# Antibody Fv replacements against a DUF4189 domain-containing protein

The target was a DUF4189 domain-containing protein from Alcaligenaceae.

Target sequence: MDCSVEGKVAFAQGHAYHFATVDAALAFHACVTGGGAVEQCAAQHGCTRRVELEDVEAQEEAERREDDRPGATP

Starting Fv, numbered sequentially along each chain: VH: QVQLVQSGAEVKKPGSSVKVSCKASGYMFTIYAIHWVRQAPGQGLEWMGIINTYFGRAYYNQRFKGRVTITADESTSTAYMELSSLRSEDTAVYYCARLDLDIRVLVYWGQGTLVTVSS VL: DIVMTQTPLSLSVTPGQPASISCRSSQSLVESDGETYLHWYLQKPGQSPQLLIYKASNRASGVPDRFSGSGSGTDFTLKISRVEAEDVGVYYCMQNFGGLNTFGQGTKLEIK

The two are predicted to dock like this:
Amino acid sequence: MDCSVEGKVAFAQGHAYHFATVDAALAFHACVTGGGAVEQCAAQHGCTRRVELEDVEAQEEAERREDDRPGATP
Amino acid sequence: QVQLVQSGAEVKKPGSSVKVSCKASGYMFTIYAIHWVRQAPGQGLEWMGIINTYFGRAYYNQRFKGRVTITADESTSTAYMELSSLRSEDTAVYYCARLDLDIRVLVYWGQGTLVTVSS
Amino acid sequence: DIVMTQTPLSLSVTPGQPASISCRSSQSLVESDGETYLHWYLQKPGQSPQLLIYKASNRASGVPDRFSGSGSGTDFTLKISRVEAEDVGVYYCMQNFGGLNTFGQGTKLEIK
Repeated sequence: MDCSVEGKVAFAQGHAYHFATVDAALAFHACVTGGGAVEQCAAQHGCTRRVELEDVEAQEEAERREDDRPGATP
Repeated sequence: QVQLVQSGAEVKKPGSSVKVSCKASGYMFTIYAIHWVRQAPGQGLEWMGIINTYFGRAYYNQRFKGRVTITADESTSTAYMELSSLRSEDTAVYYCARLDLDIRVLVYWGQGTLVTVSS
Repeated sequence: DIVMTQTPLSLSVTPGQPASISCRSSQSLVESDGETYLHWYLQKPGQSPQLLIYKASNRASGVPDRFSGSGSGTDFTLKISRVEAEDVGVYYCMQNFGGLNTFGQGTKLEIK
């Protein structure tokens, strides 16, 4: 499966696509799983934000490292 | 090994309804949407709609003016297309179809179900 | 809705000769990554449709290399370099750019 949905967020092709409503995320999911072009499906169904999944993991890792650095002020 | 097996041919009177089934096998039913396409005698292919089999949500070609209802039953791996208020021009072969995920285009088709609407 | 228009609607070809079928869409079928959501099907007599060409120019598995697709944007062509008797049937272009599938009217190919 190239697409999954959790709440207002859909996951496809290495990205998280955010929507204003659950219905919009589900419509995006149907568009993609029906064979539609992913970025066209996102535009059609009102995607509000797209985040690369590798970037999310890297951002979270960077934030953890900053919290662990010696001498960092709270 | 992916198979879509449809219910048998039907003869209906104008004004009645028909419900065609499409039983899927050889894959996990909820991963793939099911499309419905019809073909009137001597005419081209007409896309009717699609159902998201995981959420049970359908999207339709507006040409059918709300006469089509597409549903799915996960427990039996079966999709259904119901067409109401039948007219003689609804005489057609009705197909269900599914994508190949690698190329994301319709590749797997049912054998077709002839629906004949006559008085 | 995206409208798909095929020409010609009927084609009679001598075996061994080339054939060419055109398809035009009412809007571009090209995604931002350069992929084109235009596909070609053949429906042989008495059979379900079978995929020939996907994404404008890619032959589906098992399709002979005498079939080729080309075009971009809104104008597309299916070519058969040497028509054979087994190529008889109706050829359809189809778009799925926005998840709604739309077929052309079909081109019936016959052998004369």

All structures and binding outcomes here were computed, and experiments would be needed to confirm them.

## VH R104→Q

Replacing VH R104 with Q in CDR-H3 was predicted to weaken binding greatly. The arginine had hydrogen-bonded to the backbone of target V32 and G36 and lain against G35. Glutamine, shorter and neutral, probably could not reproduce those bonds, and the candidate could not be placed reliably on the target.

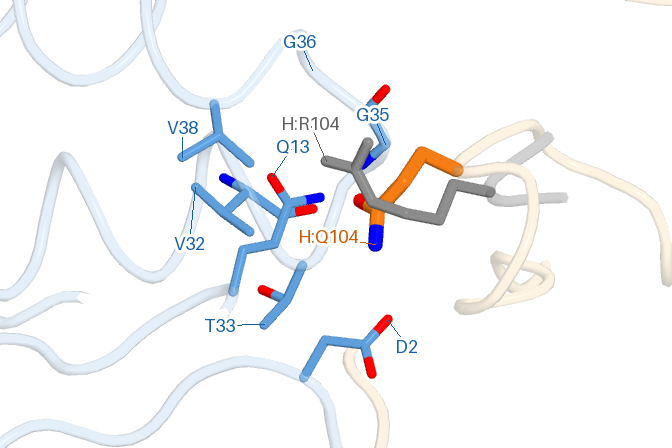
VH R104→Q overlaid on the parent's pose near target V32, G35 and G36, with the old side chain gray, the new one orange and target residues blue. In every panel, a dashed line is a polar contact in that particular model; the discussion ignores those that don't recur across predictions.

## VL F97→L

VL F97→L, in CDR-L3, scored below the parent, still the starting design. The phenylalanine had contacted target A37 and Q40 and shared a backbone hydrogen bond with A37. Leucine could in principle keep that bond, so the flat ring may have been what mattered, although the candidate's binding geometry was uncertain.

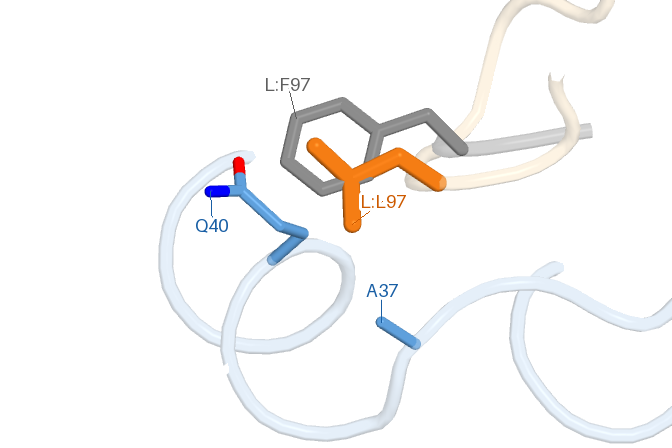
VL F97→L beside target A37 and Q40.

## VH A33→V and VL F97→T

Combining VH A33→V in CDR-H1 with VL F97→T gave a much poorer predicted binder. VH A33 had only grazed target T33, while VL F97 had covered target A37 and Q40. No dependable complex emerged, and the cost of losing the ring could not be separated from any crowding by valine.

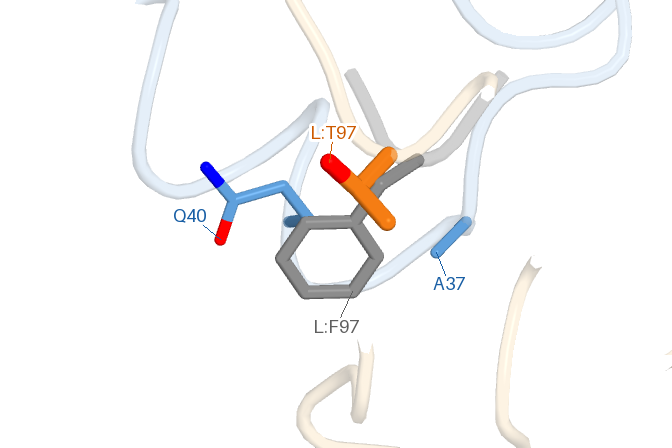
VL F97→T overlaid on the parent's pose, with target A37 and Q40.

## VL Y37→V

The candidate with VL Y37→V in CDR-L1 ranked far worse than the parent. The tyrosine had rested against target A37. Valine was probably too short to cover that small side chain, though the new contacts could not be modelled reliably.

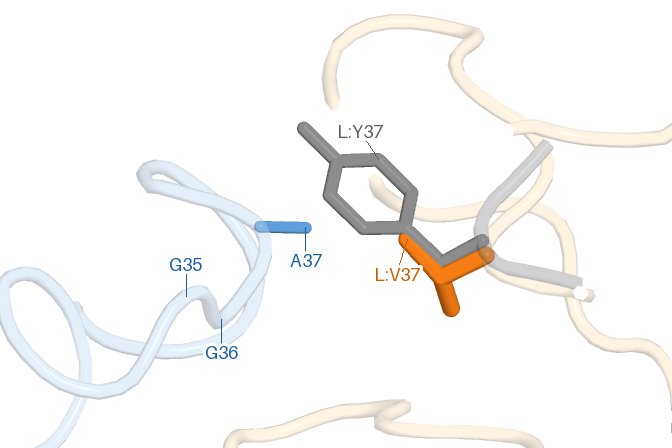
VL Y37→V overlaid on the parent's pose, with target G35, G36 and A37.

## VH L99→I and VL G99→M

Together, VH L99→I in CDR-H3 and VL G99→M in CDR-L3 were predicted to strengthen binding greatly, and both were carried forward. The isoleucine met target G34 and G35 just as leucine had. Where glycine had only brushed target C31 and G36, methionine lay against A27, A30, C31 and H45, and its backbone hydrogen-bonded to Q44. VH Y59 also gained a hydrogen bond to the backbone of target A27.

Filling a largely nonpolar patch with a flexible side chain was a plausible source of the gain, but neither replacement was tried alone.

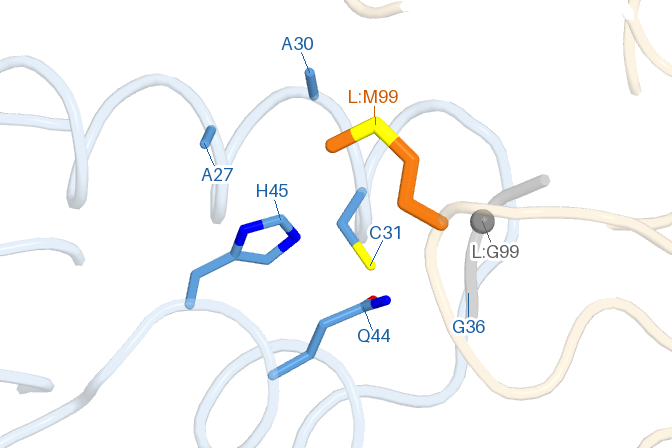
VL G99→M among target A27, A30, C31, Q44 and H45.

## VH R104→K

VH R104→K scored far below the new parent. There, arginine touched target M1 and G35 and bonded to the backbone of V32 and G36. Lysine kept the positive charge yet gave no convincing placement, suggesting that the site depended on arginine's broad, hydrogen-donating guanidinium group.

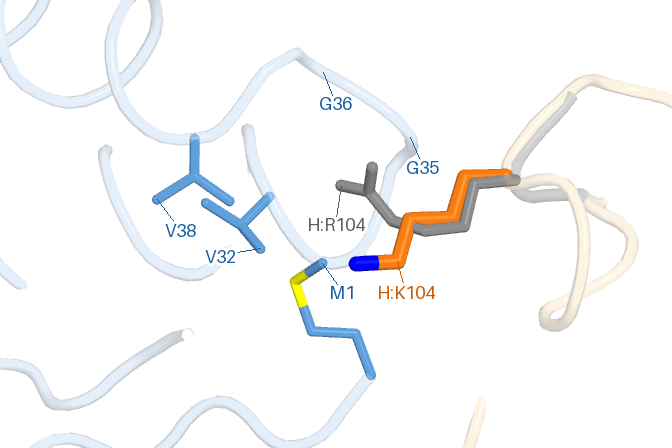
VH R104→K overlaid on the parent's pose, with target M1, V32, G35 and G36.

## VL Y37→M

A much poorer predicted binder resulted from VL Y37→M. The tyrosine had met target A37, and the complex with methionine was too uncertain to interpret. Since valine had also fared badly, the position seemed to need something beyond hydrophobicity, perhaps a rigid aromatic face.

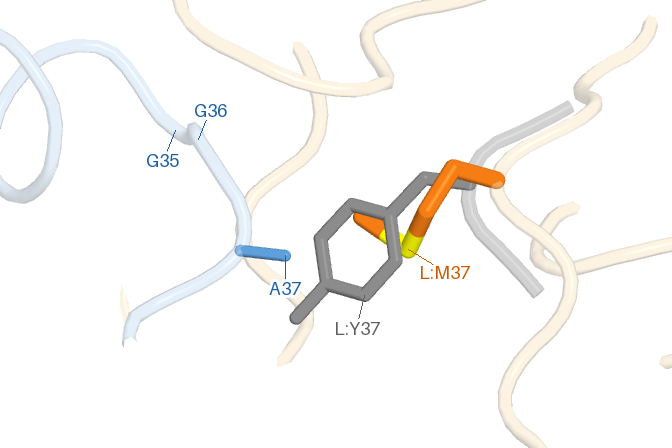
VL Y37→M near target G35, G36 and A37.

## VH L101→S

With VH L101→S in CDR-H3, the candidate ranked better and became the parent. Leucine had made only marginal contact with target M1, and serine made no consistent contact with the target. The contacts did not explain the gain.

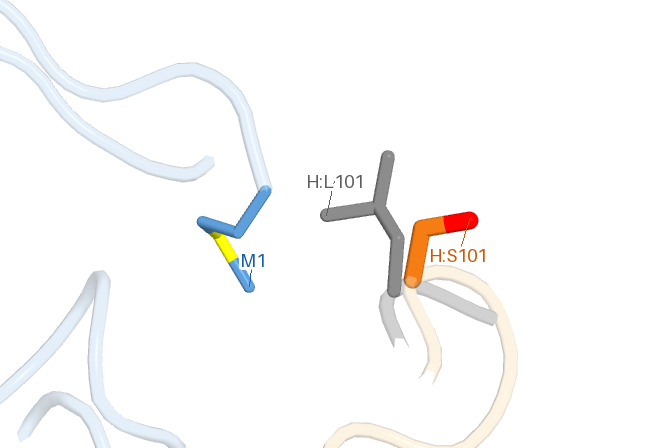
VH L101→S near target M1.

## VL E31→D

VL E31→D, in CDR-L1, left predicted binding about the same and was not kept. Both acids contacted target A37 and E39 and hydrogen-bonded to the backbone of V38, E39 and Q40. A carboxylate suits the exposed backbone NH groups at the start of a helix, and either side-chain length apparently reached them.

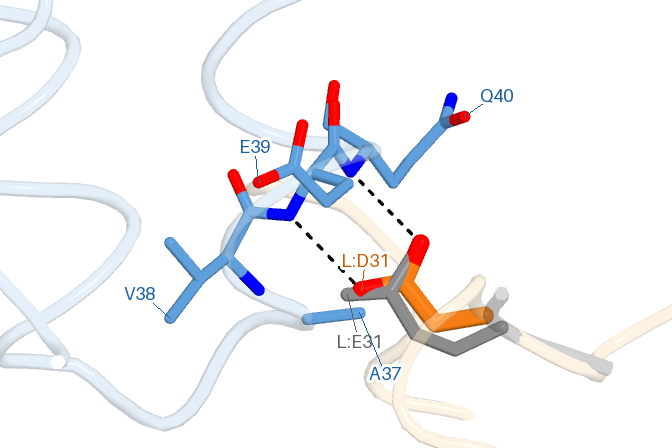
VL E31→D beside target A37, V38, E39 and Q40.

## VL M99→Y

The replacement VL M99→Y was predicted to weaken binding sharply. Tyrosine kept methionine's contacts with target C31 and H45 but lost those with A27 and A30, along with the hydrogen bond to Q44. New contacts from VH N52 and VH R57 to target L26 did not compensate. The rigid ring probably fitted this patch less well than a flexible chain.

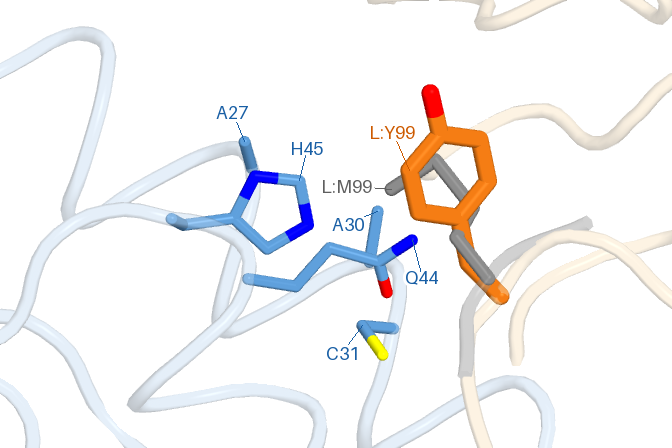
VL M99→Y among target A27, A30, C31, Q44 and H45.

## VH R104→Q in the updated parent

Made in the current parent, VH R104→Q ranked worse. This time glutamine could be placed: it still touched target M1, but arginine's contact with G35 and its bonds to the V32 and G36 backbone were gone. That supported the view that arginine's value lay in gripping this stretch of main chain.

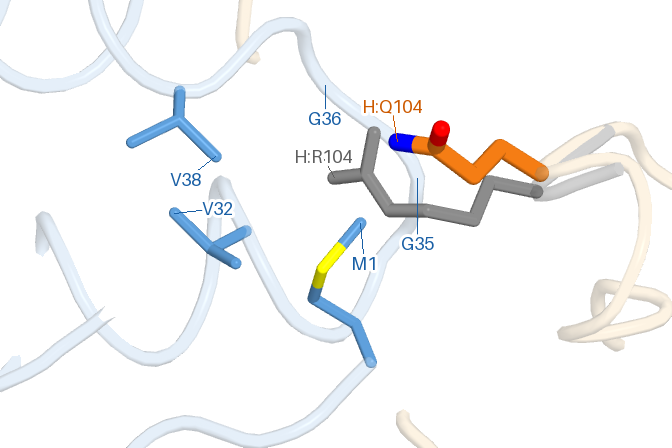
VH R104→Q with target M1, V32, G35 and G36.

## VH I31→V and VH Y59→N

The pairing of VH I31→V in CDR-H1 and VH Y59→N in CDR-H2 scored below the parent. The first removed only a glancing contact with target T33. The second exchanged a ring that lay over target A27 and A30, with a hydrogen bond to the A27 backbone, for a side chain that hardly reached either. Losing tyrosine was the likelier cause, though it was not isolated.

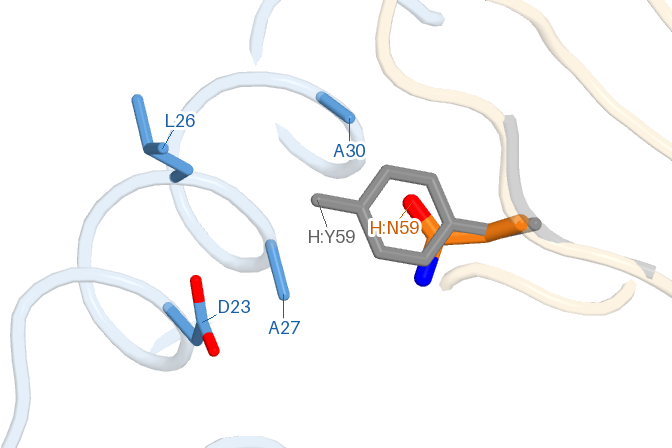
VH Y59→N near target D23, L26, A27 and A30.

## VH A33→D

VH A33→D produced a better predicted binder, which became the parent. Alanine had scarcely reached target T33 and G34, whereas aspartate sat against T33 and hydrogen-bonded to it and to the G34 backbone. The carboxylate appeared to supply acceptors for a hydroxyl and a backbone NH.

Nearby, VH N52 gained a hydrogen bond to target T33, VH Y59 gained one to the target L26 backbone, and VH R57 met L26. Meanwhile VH I99 lost contact with target G35, and VL M99 with target A27.

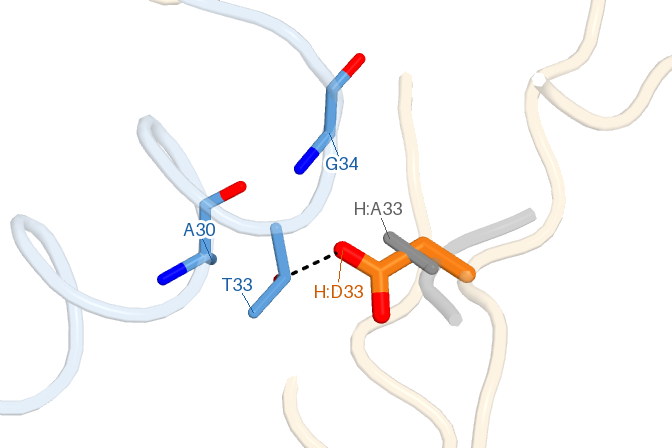
VH A33→D beside target A30, T33 and G34.

## VL E31→K

Reversing the charge with VL E31→K was predicted to weaken binding greatly. Glutamate had touched target A37 and E39 and accepted hydrogen bonds from the V38 and E39 backbone. Lysine's side chain cannot accept such bonds, which may explain why the candidate found no well-defined position even with the acidic target E39 nearby.

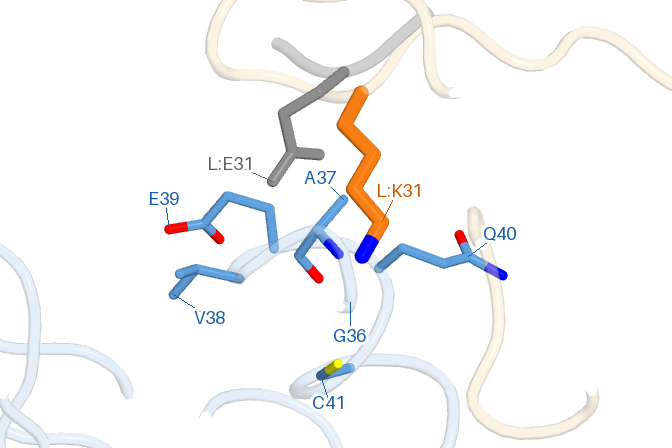
VL E31→K overlaid on the parent's pose, with target A37, V38, E39 and Q40.

## VH R104→S and VL E31→Y

The candidate carrying VH R104→S and VL E31→Y ranked far worse than the parent. It removed the arginine that held the target backbone at V32 and G36, and the carboxylate that held it at V38 and E39. The resulting complex was uncertain, and neither replacement's share of the loss could be assigned.

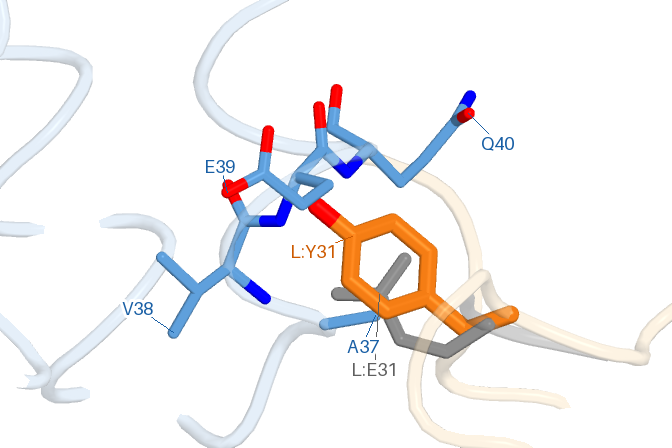
VL E31→Y overlaid on the parent's pose, with target A37, V38, E39 and Q40.

## VL E31→D alongside VH D33

In the parent containing VH D33, VL E31→D scored about level, so glutamate stayed. Aspartate preserved the contacts with target A37, V38 and E39 and added a hydrogen bond to the Q40 backbone. The extra bond brought no evident benefit, again suggesting that the carboxylate mattered more than its reach.

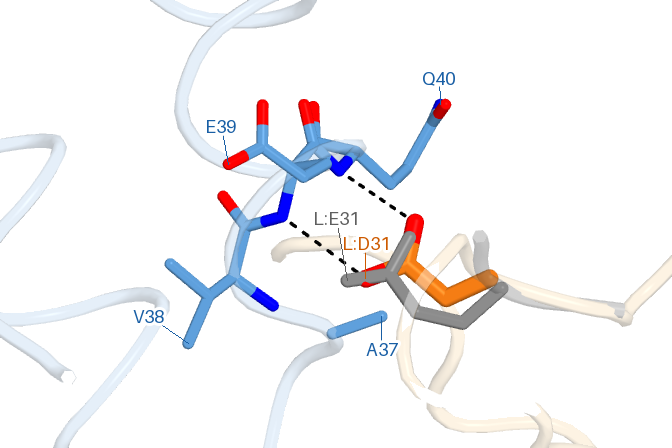
VL E31→D with target A37, V38, E39 and Q40.

## VH D33→G

VH D33→G gave a poorer predicted binder, and aspartate was retained. Glycine only skimmed target T33 and lost the hydrogen bonds to T33 and G34. The neighbouring contacts that VH N52, R57 and Y59 had gained with aspartate also disappeared, although VH I99 regained target G35. This reversal suggested that aspartate helped seat CDR-H2 as well as making its own bonds.

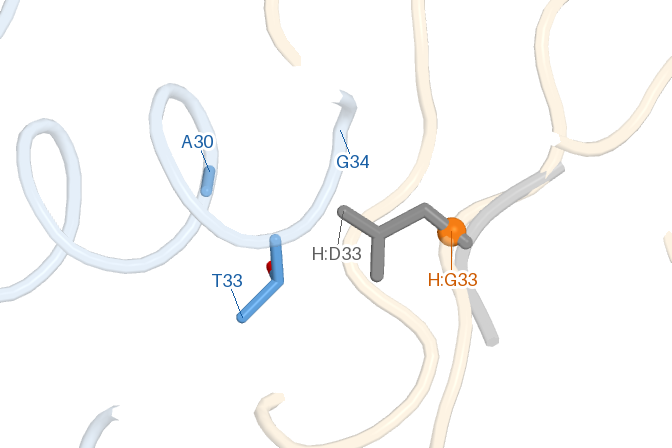
VH D33→G beside target A30, T33 and G34.

## The design with VH A33→D, L99→I and L101→S, and VL G99→M

The best design carried these four replacements and ranked far better than the start, with a confidently predicted interface.

Final sequence: VH: QVQLVQSGAEVKKPGSSVKVSCKASGYMFTIYDIHWVRQAPGQGLEWMGIINTYFGRAYYNQRFKGRVTITADESTSTAYMELSSLRSEDTAVYYCARIDSDIRVLVYWGQGTLVTVSS VL: DIVMTQTPLSLSVTPGQPASISCRSSQSLVESDGETYLHWYLQKPGQSPQLLIYKASNRASGVPDRFSGSGSGTDFTLKISRVEAEDVGVYYCMQNFGMLNTFGQGTKLEIK

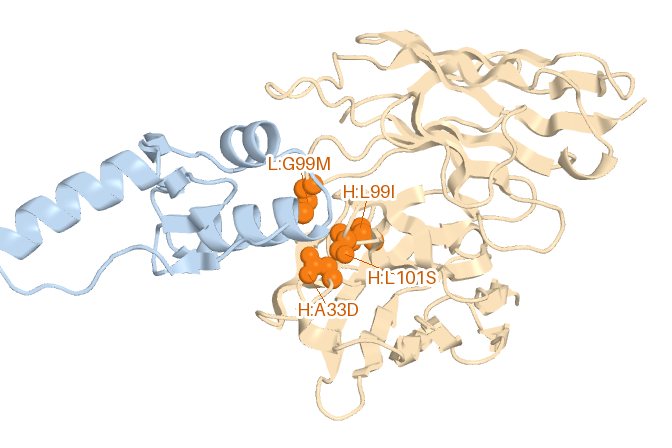
The final complex, with the target pale blue, the binder pale orange and side chains that differ from the start as orange spheres.

## What the predictions favored

The predictions favored a binder that hydrogen-bonded to the target backbone from V32 to E39, across its glycine-rich loop. That meant arginine at VH 104, aspartate at VH 33 and either acid at VL 31. Around these, they favored aromatic VL Y37 and VL F97 against target A37, and flexible VL M99, introduced together with VH I99, against target A30, C31 and H45. Serine was preferred to leucine at VH 101 for reasons the contacts left open.

VH Y59 also seemed worth keeping over target A27 and A30, though it was changed only in a pair. VH H35, N52, F55 and R57 and VL N96 completed the modelled interface, including a salt bridge from VH R57 to target D23, but were never varied.

The predictions disfavored glutamine or even lysine at VH 104, lysine at VL 31, glycine at VH 33, tyrosine at VL 99, and the nonaromatic side chains tried at VL 37 and VL 97.